The target is a thioredoxin-like fold domain-containing protein from Hyphomicrobiales.

Target sequence: MPLLLSLPAFAAELVMYTRNGCPFCLRFEREVAPVYAKTREGKAAPLRRIDLPAGGVRGEGLREPVIATPTFVLVEEGEEVGRITGYLNDDMFWGLLGRLVAVIETPDQVQRSGTQTQ

Starting nanobody, numbered sequentially along the chain: QVQLVESGGGLVQAGDSLRLSCAASGRTPSDYIDGWFRQALGKEREFVAVIIPSLGAAYYTDSVKGRFTISRDNAKNTVYLQMNSLKPEDTAVYYCARFYLTGINLGGPPGNDAYWGQGTQVTVSS

In silico complex, binder last:
């Protein structure tokens, strides 16, 4: 019964498609990965790494094929919410990821609910 | 349905400045990012700078940080790249691009949900 102890099962995950020797992948591993799990974003979408095969990956849950590394795909319940292809630095990564994670954390942000306009 | 047209490229000497412009036309949806990329002869297209309106922030590749500035004029629907202290290594065709959050491509091959301009040549002679 998976629900009892880890009851706040993460509904989302961040899938990082990566490859050995990829320079920007290594930069991510130095700058972001060591702290990722302790952040609000990391708790909302735990990181999972996948080695990208030659020719890429396509299929279930992906909106487009993944053909480059690093590619970060935010997945909620097996379906892609959004992605970031490439990595520049930690500041940009956190900014972009924060926006993506915010989309899944506030699913009732239907703007017609009569709450204040934002 | 966005068209992007770059201008402002040319031949300059090392140490010179240039300002590139990217005029956008057509309907623009809400969540987009504007950026500049470049492709030197025989190399893959690489990221230069992006401006993200929703974050109020701009980001740069390491080799241009401190020398290049990306900015946007919303009234003119135009993105600029101010390039100072140019080096021969900056020689490339410069492309502006507009992409949506779900299709951001910072260094991969093309083919995401992105609109690209036709490019403008920048040549920096030593």
């Amino acid at each position: 019964m998976p629900l009892l102890l880890s009851l706040p099962a993460f509904a989302a995950e961040l899938v990082m498609y990566t490859r050995n020797g990829c320079p920007f992948c290594l930069r991510f591993e130095r700058e972001v990965a060591p702290v990722y799990a302790k952040t609000r974003e990391g708790k909302a979408a735990p990181l999972r790494r996948i080695d990208l095969p030659a020719g890429g990956v396509r299929g279930e849950g992906l909106r487009e094929p993944v053909i480059a590394t690093p590619t970060f795909v935010l997945v909620e319940e097996g379906e892609e919410v959004g992605r970031i292809t490439g990595y520049l630095n930690d500041d940009m990564f956190w900014g972009l990821l924060g926006r993506l994670v915010a989309v899944i954390e506030t699913p009732d942000q239907v703007q017609r609910s009569g709450t204040q306009t934002q | 349905q966005v068209q992007l047209v770059e201008s402002g490229g040319g031949l300059v000497q090392a140490g010179d400045s240039l300002r590139l412009s990217c005029a956008a036309s057509g309907r623009t949806p809400s969540d987009y990012i504007d950026g500049w990329f470049r492709q030197a002869l025989g190399k893959e297209r690489e990221f230069v700078a992006v401006i993200i309106p929703s974050l109020g922030a701009a980001y740069y590749t390491d080799s241009v940080k401190g020398r290049f500035t990306i900015s946007r004029d919303n009234a003119k629907n135009t993105v600029y790249l101010q390039m100072n202290s140019l080096k021969p290594e900056d020689t490339a065709v410069y492309y502006c691009a507009r992409f949506y959050l779900t299709g951001i491509n910072l260094g991969g091959p093309p083919g995401n949900d992105a609109y690209w301009g036709q490019g403008t040549q920048v040549t920096v002679s030593s």

All structures here are computed rather than measured, so every effect on binding is a prediction.

## Step 1: I104V

I104V is predicted to bind far better than the starting design and becomes the reference, the design that later steps build on and are compared with. In the binder's CDR3, I104 makes a backbone hydrogen bond with T85, on a target strand, and rests against L96, on a target helix. Valine keeps both contacts and adds a backbone bond with target R83. Nearby, binder L106 gains target Y87, while binder L101 loses target L100. Being one carbon smaller, valine probably lets the two backbones pair more closely.

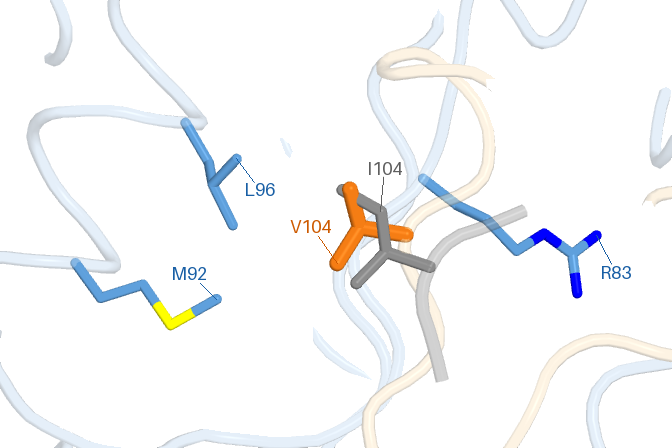
I104V near target R83, M92 and L96, with the old side chain in gray, the new one in orange and target residues in blue. Throughout, dashed lines are the polar contacts of just the one model drawn; some don't hold up in repeat predictions, and the text doesn't count them.

## Step 2: V50I/L101G

V50I/L101G ranks lower than the reference. In CDR2, V50 only grazes target M92, whereas isoleucine meets both M92 and L96. In CDR3, L101 lies against target R99, and glycine replaces that contact with a backbone hydrogen bond. Binder I33 and T102 gain contacts, but binder L55 loses target R99, and binder L106 loses target Y87 and L88. The lost packing may outweigh the gains, though neither mutation can be singled out.

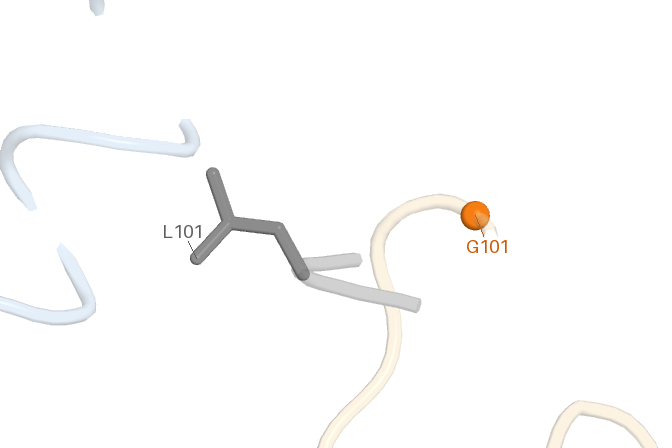
L101G, with the old binder laid onto the new pose and no target residue close enough to draw.

## Step 3: T102V

By the model, T102V is much less likely to bind, and it yields no reliable complex. In the reference, this CDR3 threonine pairs its backbone with target R83 and touches target L100. Valine has nearly the same shape but a methyl in place of the hydroxyl, which suggests that the small polar group matters here.

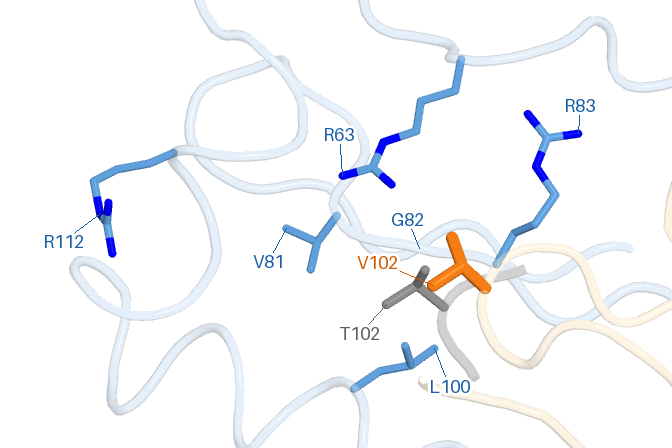
T102V among target R63, V81, G82, R83, L100 and R112.

## Step 4: V104L/N112A

V104L/N112A is predicted to be severely damaging. The model cannot place this binder with confidence, so there are no new contacts to read. Leucine is longer than valine and branches farther from the backbone, which might disturb the pairing with target R83 and T85. Binder N112, also in CDR3, only brushes target E64, but its mutation may contribute too.

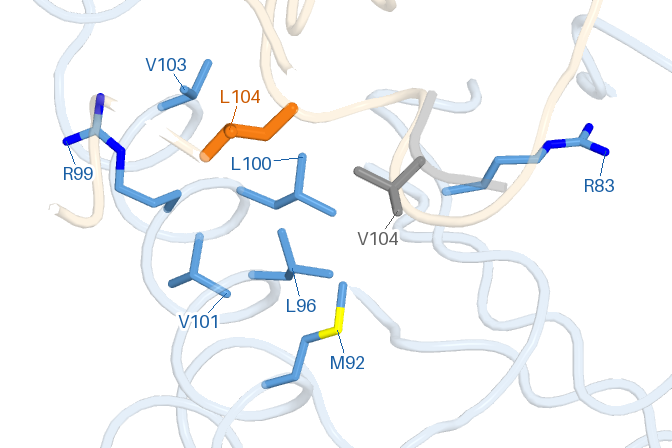
V104L laid onto the earlier design's pose, near target R83, M92, L96, R99 and L100.

## Step 5: L55T/V104N

L55T/V104N ranks far lower, with no dependable binding geometry. In the reference, CDR2 residue L55 covers G95 and R99 on the target helix, and binder V104 sits against target L96. Threonine shortens the first side chain, while asparagine brings a polar amide to a hydrophobic contact. Either change could be costly, and this step cannot separate them.

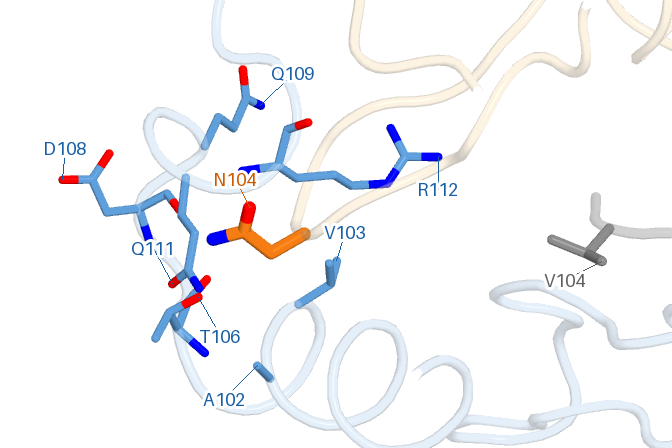
V104N laid onto the earlier design's pose, with target A102, V103, T106, D108, Q109, Q111 and R112.

## Step 6: Y59K

Y59K is predicted to bind far worse, and the model finds no convincing arrangement for it. The CDR2 tyrosine lies against target D91 and M92. Lysine could in principle pair with the aspartate, but a flexible, charged chain is probably a poor substitute for a flat ring against this helix.

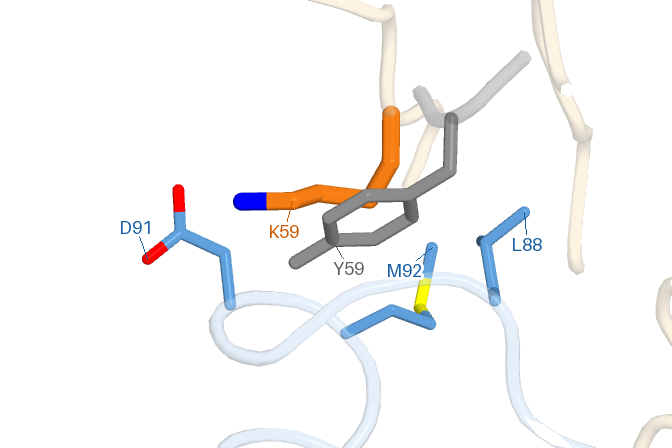
Y59K near target L88, D91 and M92.

## Step 7: S30L/I52P

The model makes S30L/I52P much less likely to bind and leaves its placement uncertain. In CDR1, S30 hydrogen-bonds to both the side chain and backbone of target T115, which a leucine side chain cannot do. In CDR2, I52 has only slight contact with target L96, but proline removes a backbone NH and may distort the loop. The cost could come from either mutation.

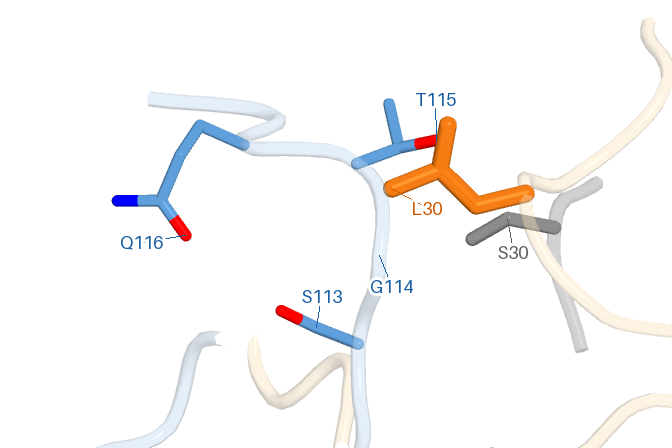
S30L laid onto the earlier design's pose, beside target S113, G114, T115 and Q116.

## Step 8: P29G/D31N/P53A

P29G/D31N/P53A ranks far below the reference and gives no trustworthy complex. Binder D31, in CDR1, forms a salt bridge with target R99, and asparagine lacks the charge for it. Neither binder proline touches the target consistently, but replacing them may loosen CDR1 and CDR2. With three changes at once, the cause stays open.

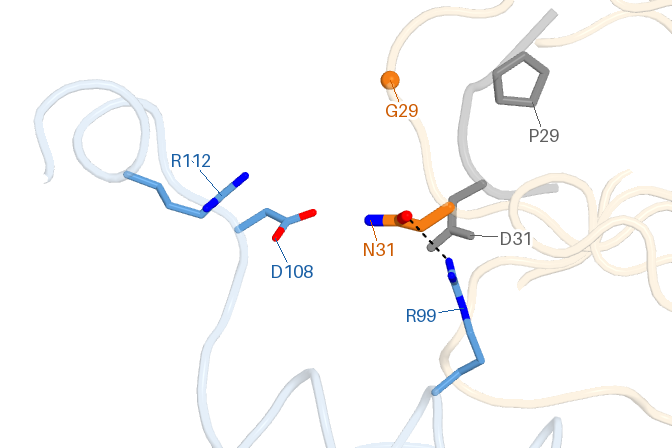
D31N and P29G, with target R99, D108 and R112.

## Step 9: T102Q

T102Q is predicted to be highly damaging, and the model settles on no clear binding mode. Glutamine keeps this binder position polar, but it is longer and lacks threonine's branch next to the backbone. Polarity alone therefore seems insufficient where CDR3 meets target R83 and L100.

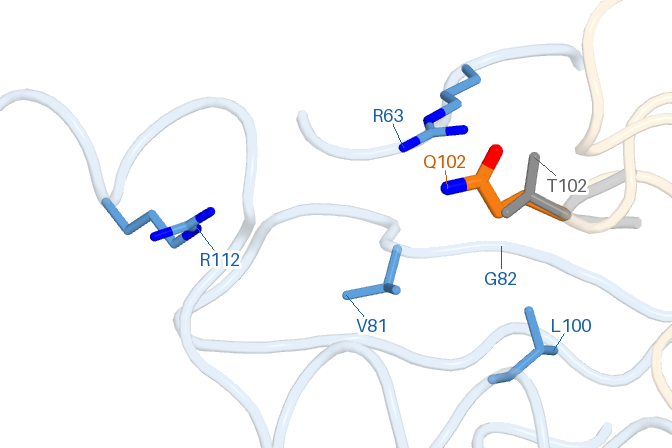
T102Q among target R63, V81, G82, L100 and R112.

## Step 10: L55Y

L55Y is far less likely to bind, by the model, which cannot position it reliably. Binder L55 fits against target G95 and R99. A glycine lets neighbors come close to the helix backbone, and a large, rigid tyrosine ring may not fit the space that leucine occupies.

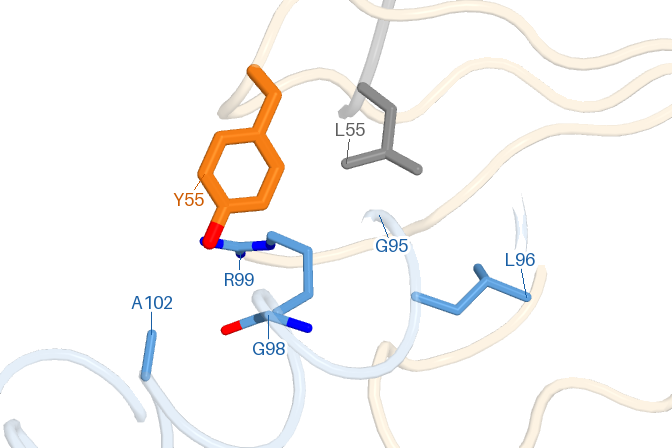
L55Y near target G95, L96, G98, R99 and A102.

## Step 11: N105Q/G107N

N105Q/G107N is predicted to bind better and becomes the reference, carrying V104 along. Both mutations lie in CDR3. Q105 rests on target T85, as N105 does. G107 only skims T85, whereas N107 hydrogen-bonds to the backbone of target T69. Elsewhere, binder P109 meets target I67 and binder D113 forms a salt bridge with target R63, while binder L106 loses target L88. The added polar contacts may explain the gain, but the credit belongs to the pair.

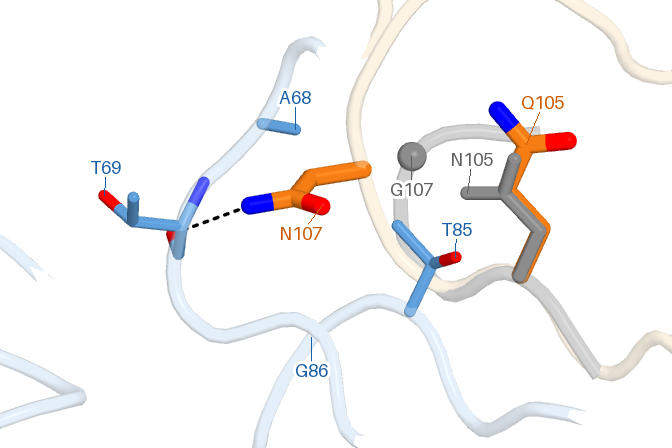
G107N and N105Q, with target A68, T69, T85 and G86.

## Step 12: T102L

T102L ranks far lower than the new reference, without a credible complex. Leucine might seem a good partner for target L100, but it adds bulk and removes the hydroxyl where the binder's backbone pairs with target R83. Taken with valine and glutamine, this suggests that the position needs threonine's compactness and polarity together.

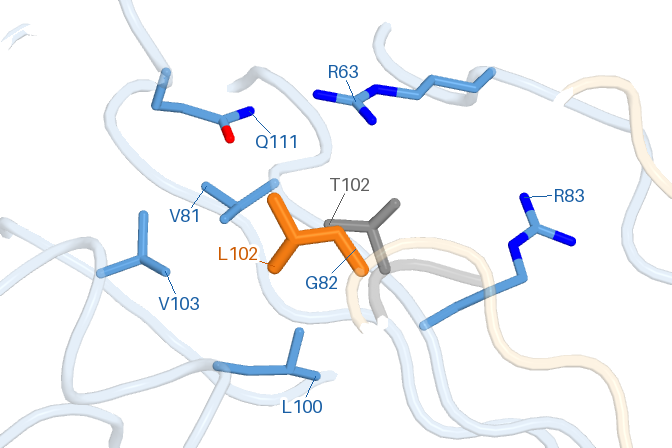
T102L among target R63, V81, G82, R83, L100, V103 and Q111.

## Step 13: D31N/L55D/G103N

D31N/L55D/G103N is predicted to be strongly advantageous, and all three mutations enter the reference. Binder residue 31 gives up its salt bridge with target R99 and now just grazes target V110. Binder D55 takes over that salt bridge, replacing leucine's contacts with target G95 and R99. In CDR3, G103 hardly reaches target R83, whereas N103 hydrogen-bonds to target E64.

The packing shifts as well. Binder F47 gains target M92, binder Y59 gains target G95, and binder I52 moves from target L96 to R99. Binder V50 loses target M92, and binder L106 loses target Y87. The arginine may be better served by an acid in CDR2 than in CDR1, though no mutation is isolated. D31N, also present in step 8, can evidently be accommodated in this combination.

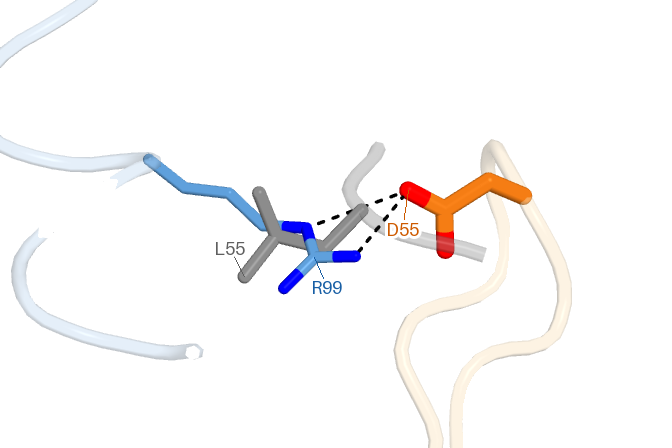
L55D with target R99, the old binder laid onto the new pose.

## Step 14: T102V/N103D

T102V/N103D is predicted to bind much worse. Binder V102 keeps the backbone bond with target R83 and the contact with target L100, and it adds target R112. Binder Y100 and D113 also gain contacts. However, D103 trades the hydrogen bond to target E64 for a negative charge close to that glutamate. Repulsion is a plausible cost, but T102V ranks far lower on its own in step 3, so the aspartate cannot take all the blame.

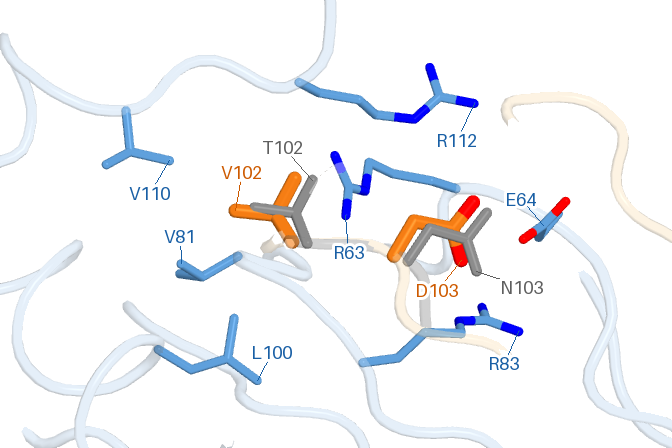
T102V and N103D, with target R63, E64, V81, R83, L100, V110 and R112.

## Step 15: N103Y

N103Y is less likely to bind than the reference, by the model. The tyrosine lies against target E64 and R83 but loses asparagine's hydrogen bond to E64. Between these charged residues, a well-placed amide appears to be worth more than added surface.

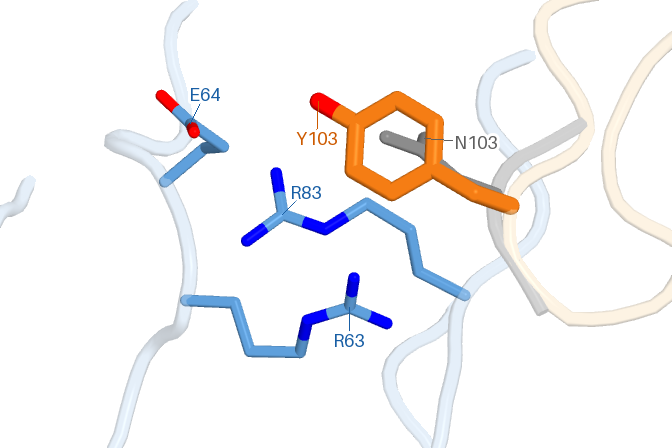
N103Y near target R63, E64 and R83.

## Step 16: S30F/Y59F

S30F/Y59F is predicted to be tolerated, ranking about level with the reference, which stays in place. Binder residue 30 now has no lasting target contact as either serine or phenylalanine. Binder F59 keeps tyrosine's contacts with target D91, M92 and G95 but loses its hydrogen bond to target R99. Alongside Y59K, this suggests that the ring matters more than the hydroxyl.

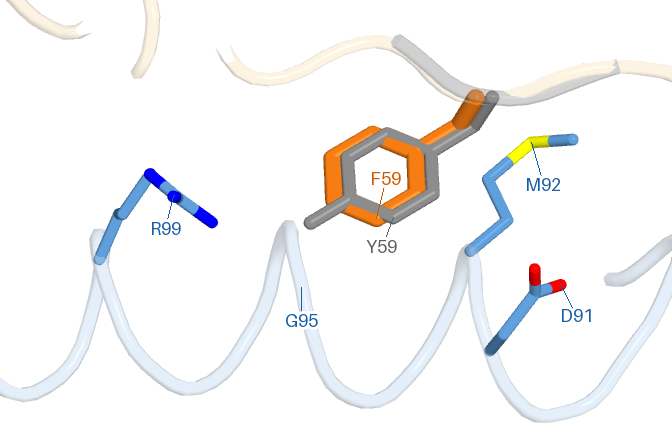
Y59F against target D91, M92, G95 and R99.

## What the predictions favor

The best design overall comes from step 13 and carries D31N/L55D/G103N/I104V/N105Q/G107N. It ranks far higher than the start, and its interface is predicted with confidence.

Final sequence: QVQLVESGGGLVQAGDSLRLSCAASGRTPSNYIDGWFRQALGKEREFVAVIIPSDGAAYYTDSVKGRFTISRDNAKNTVYLQMNSLKPEDTAVYYCARFYLTNVQLNGPPGNDAYWGQGTQVTVSS

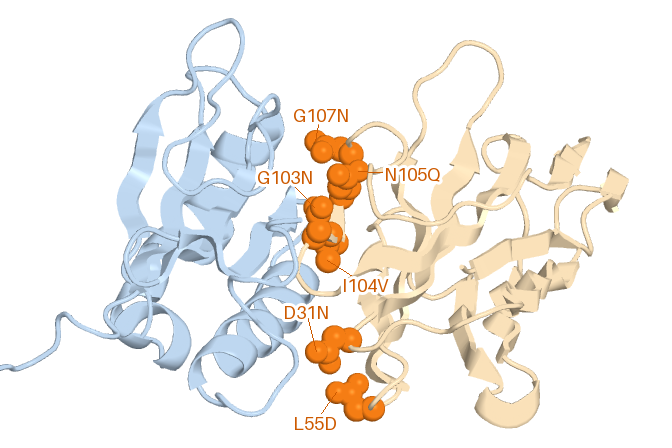
The whole final complex, with the target in pale blue, the binder in pale orange and side chains that differ from the start as orange spheres.

The predictions favor a CDR3 that pairs its backbone with target R83 and T85, using binder residues 102, 104 and 106. Threonine suits 102, a compact valine suits 104 against target L96, and L106 covers target G86, L88 and M92. A neutral amide at binder 103 serves target E64. Q105 and N107 are favored as a pair, although N107's bond to target T69 is not among the final contacts.

On the target helix, the modelled interface uses an aromatic ring at binder 59, over D91, M92 and G95. Target R99 is met by the binder's acidic D55 and hydrophobic I52 and L101. The binder's framework, untested by mutation, also contributes: F47 lies against target L88 and M92, Y60 and D62 hydrogen-bond to target N89, and D62 and K65 form salt bridges with target R27 and D91, respectively.

In the binder, the predictions argue against valine, glutamine or leucine at 102, tyrosine at 55 or 103, and lysine at 59. With less certainty, because these changes come in combinations, they also disfavor a larger or polar residue at 104, an acid beside target E64, glycine at 101, and adding or removing prolines in CDR1 and CDR2.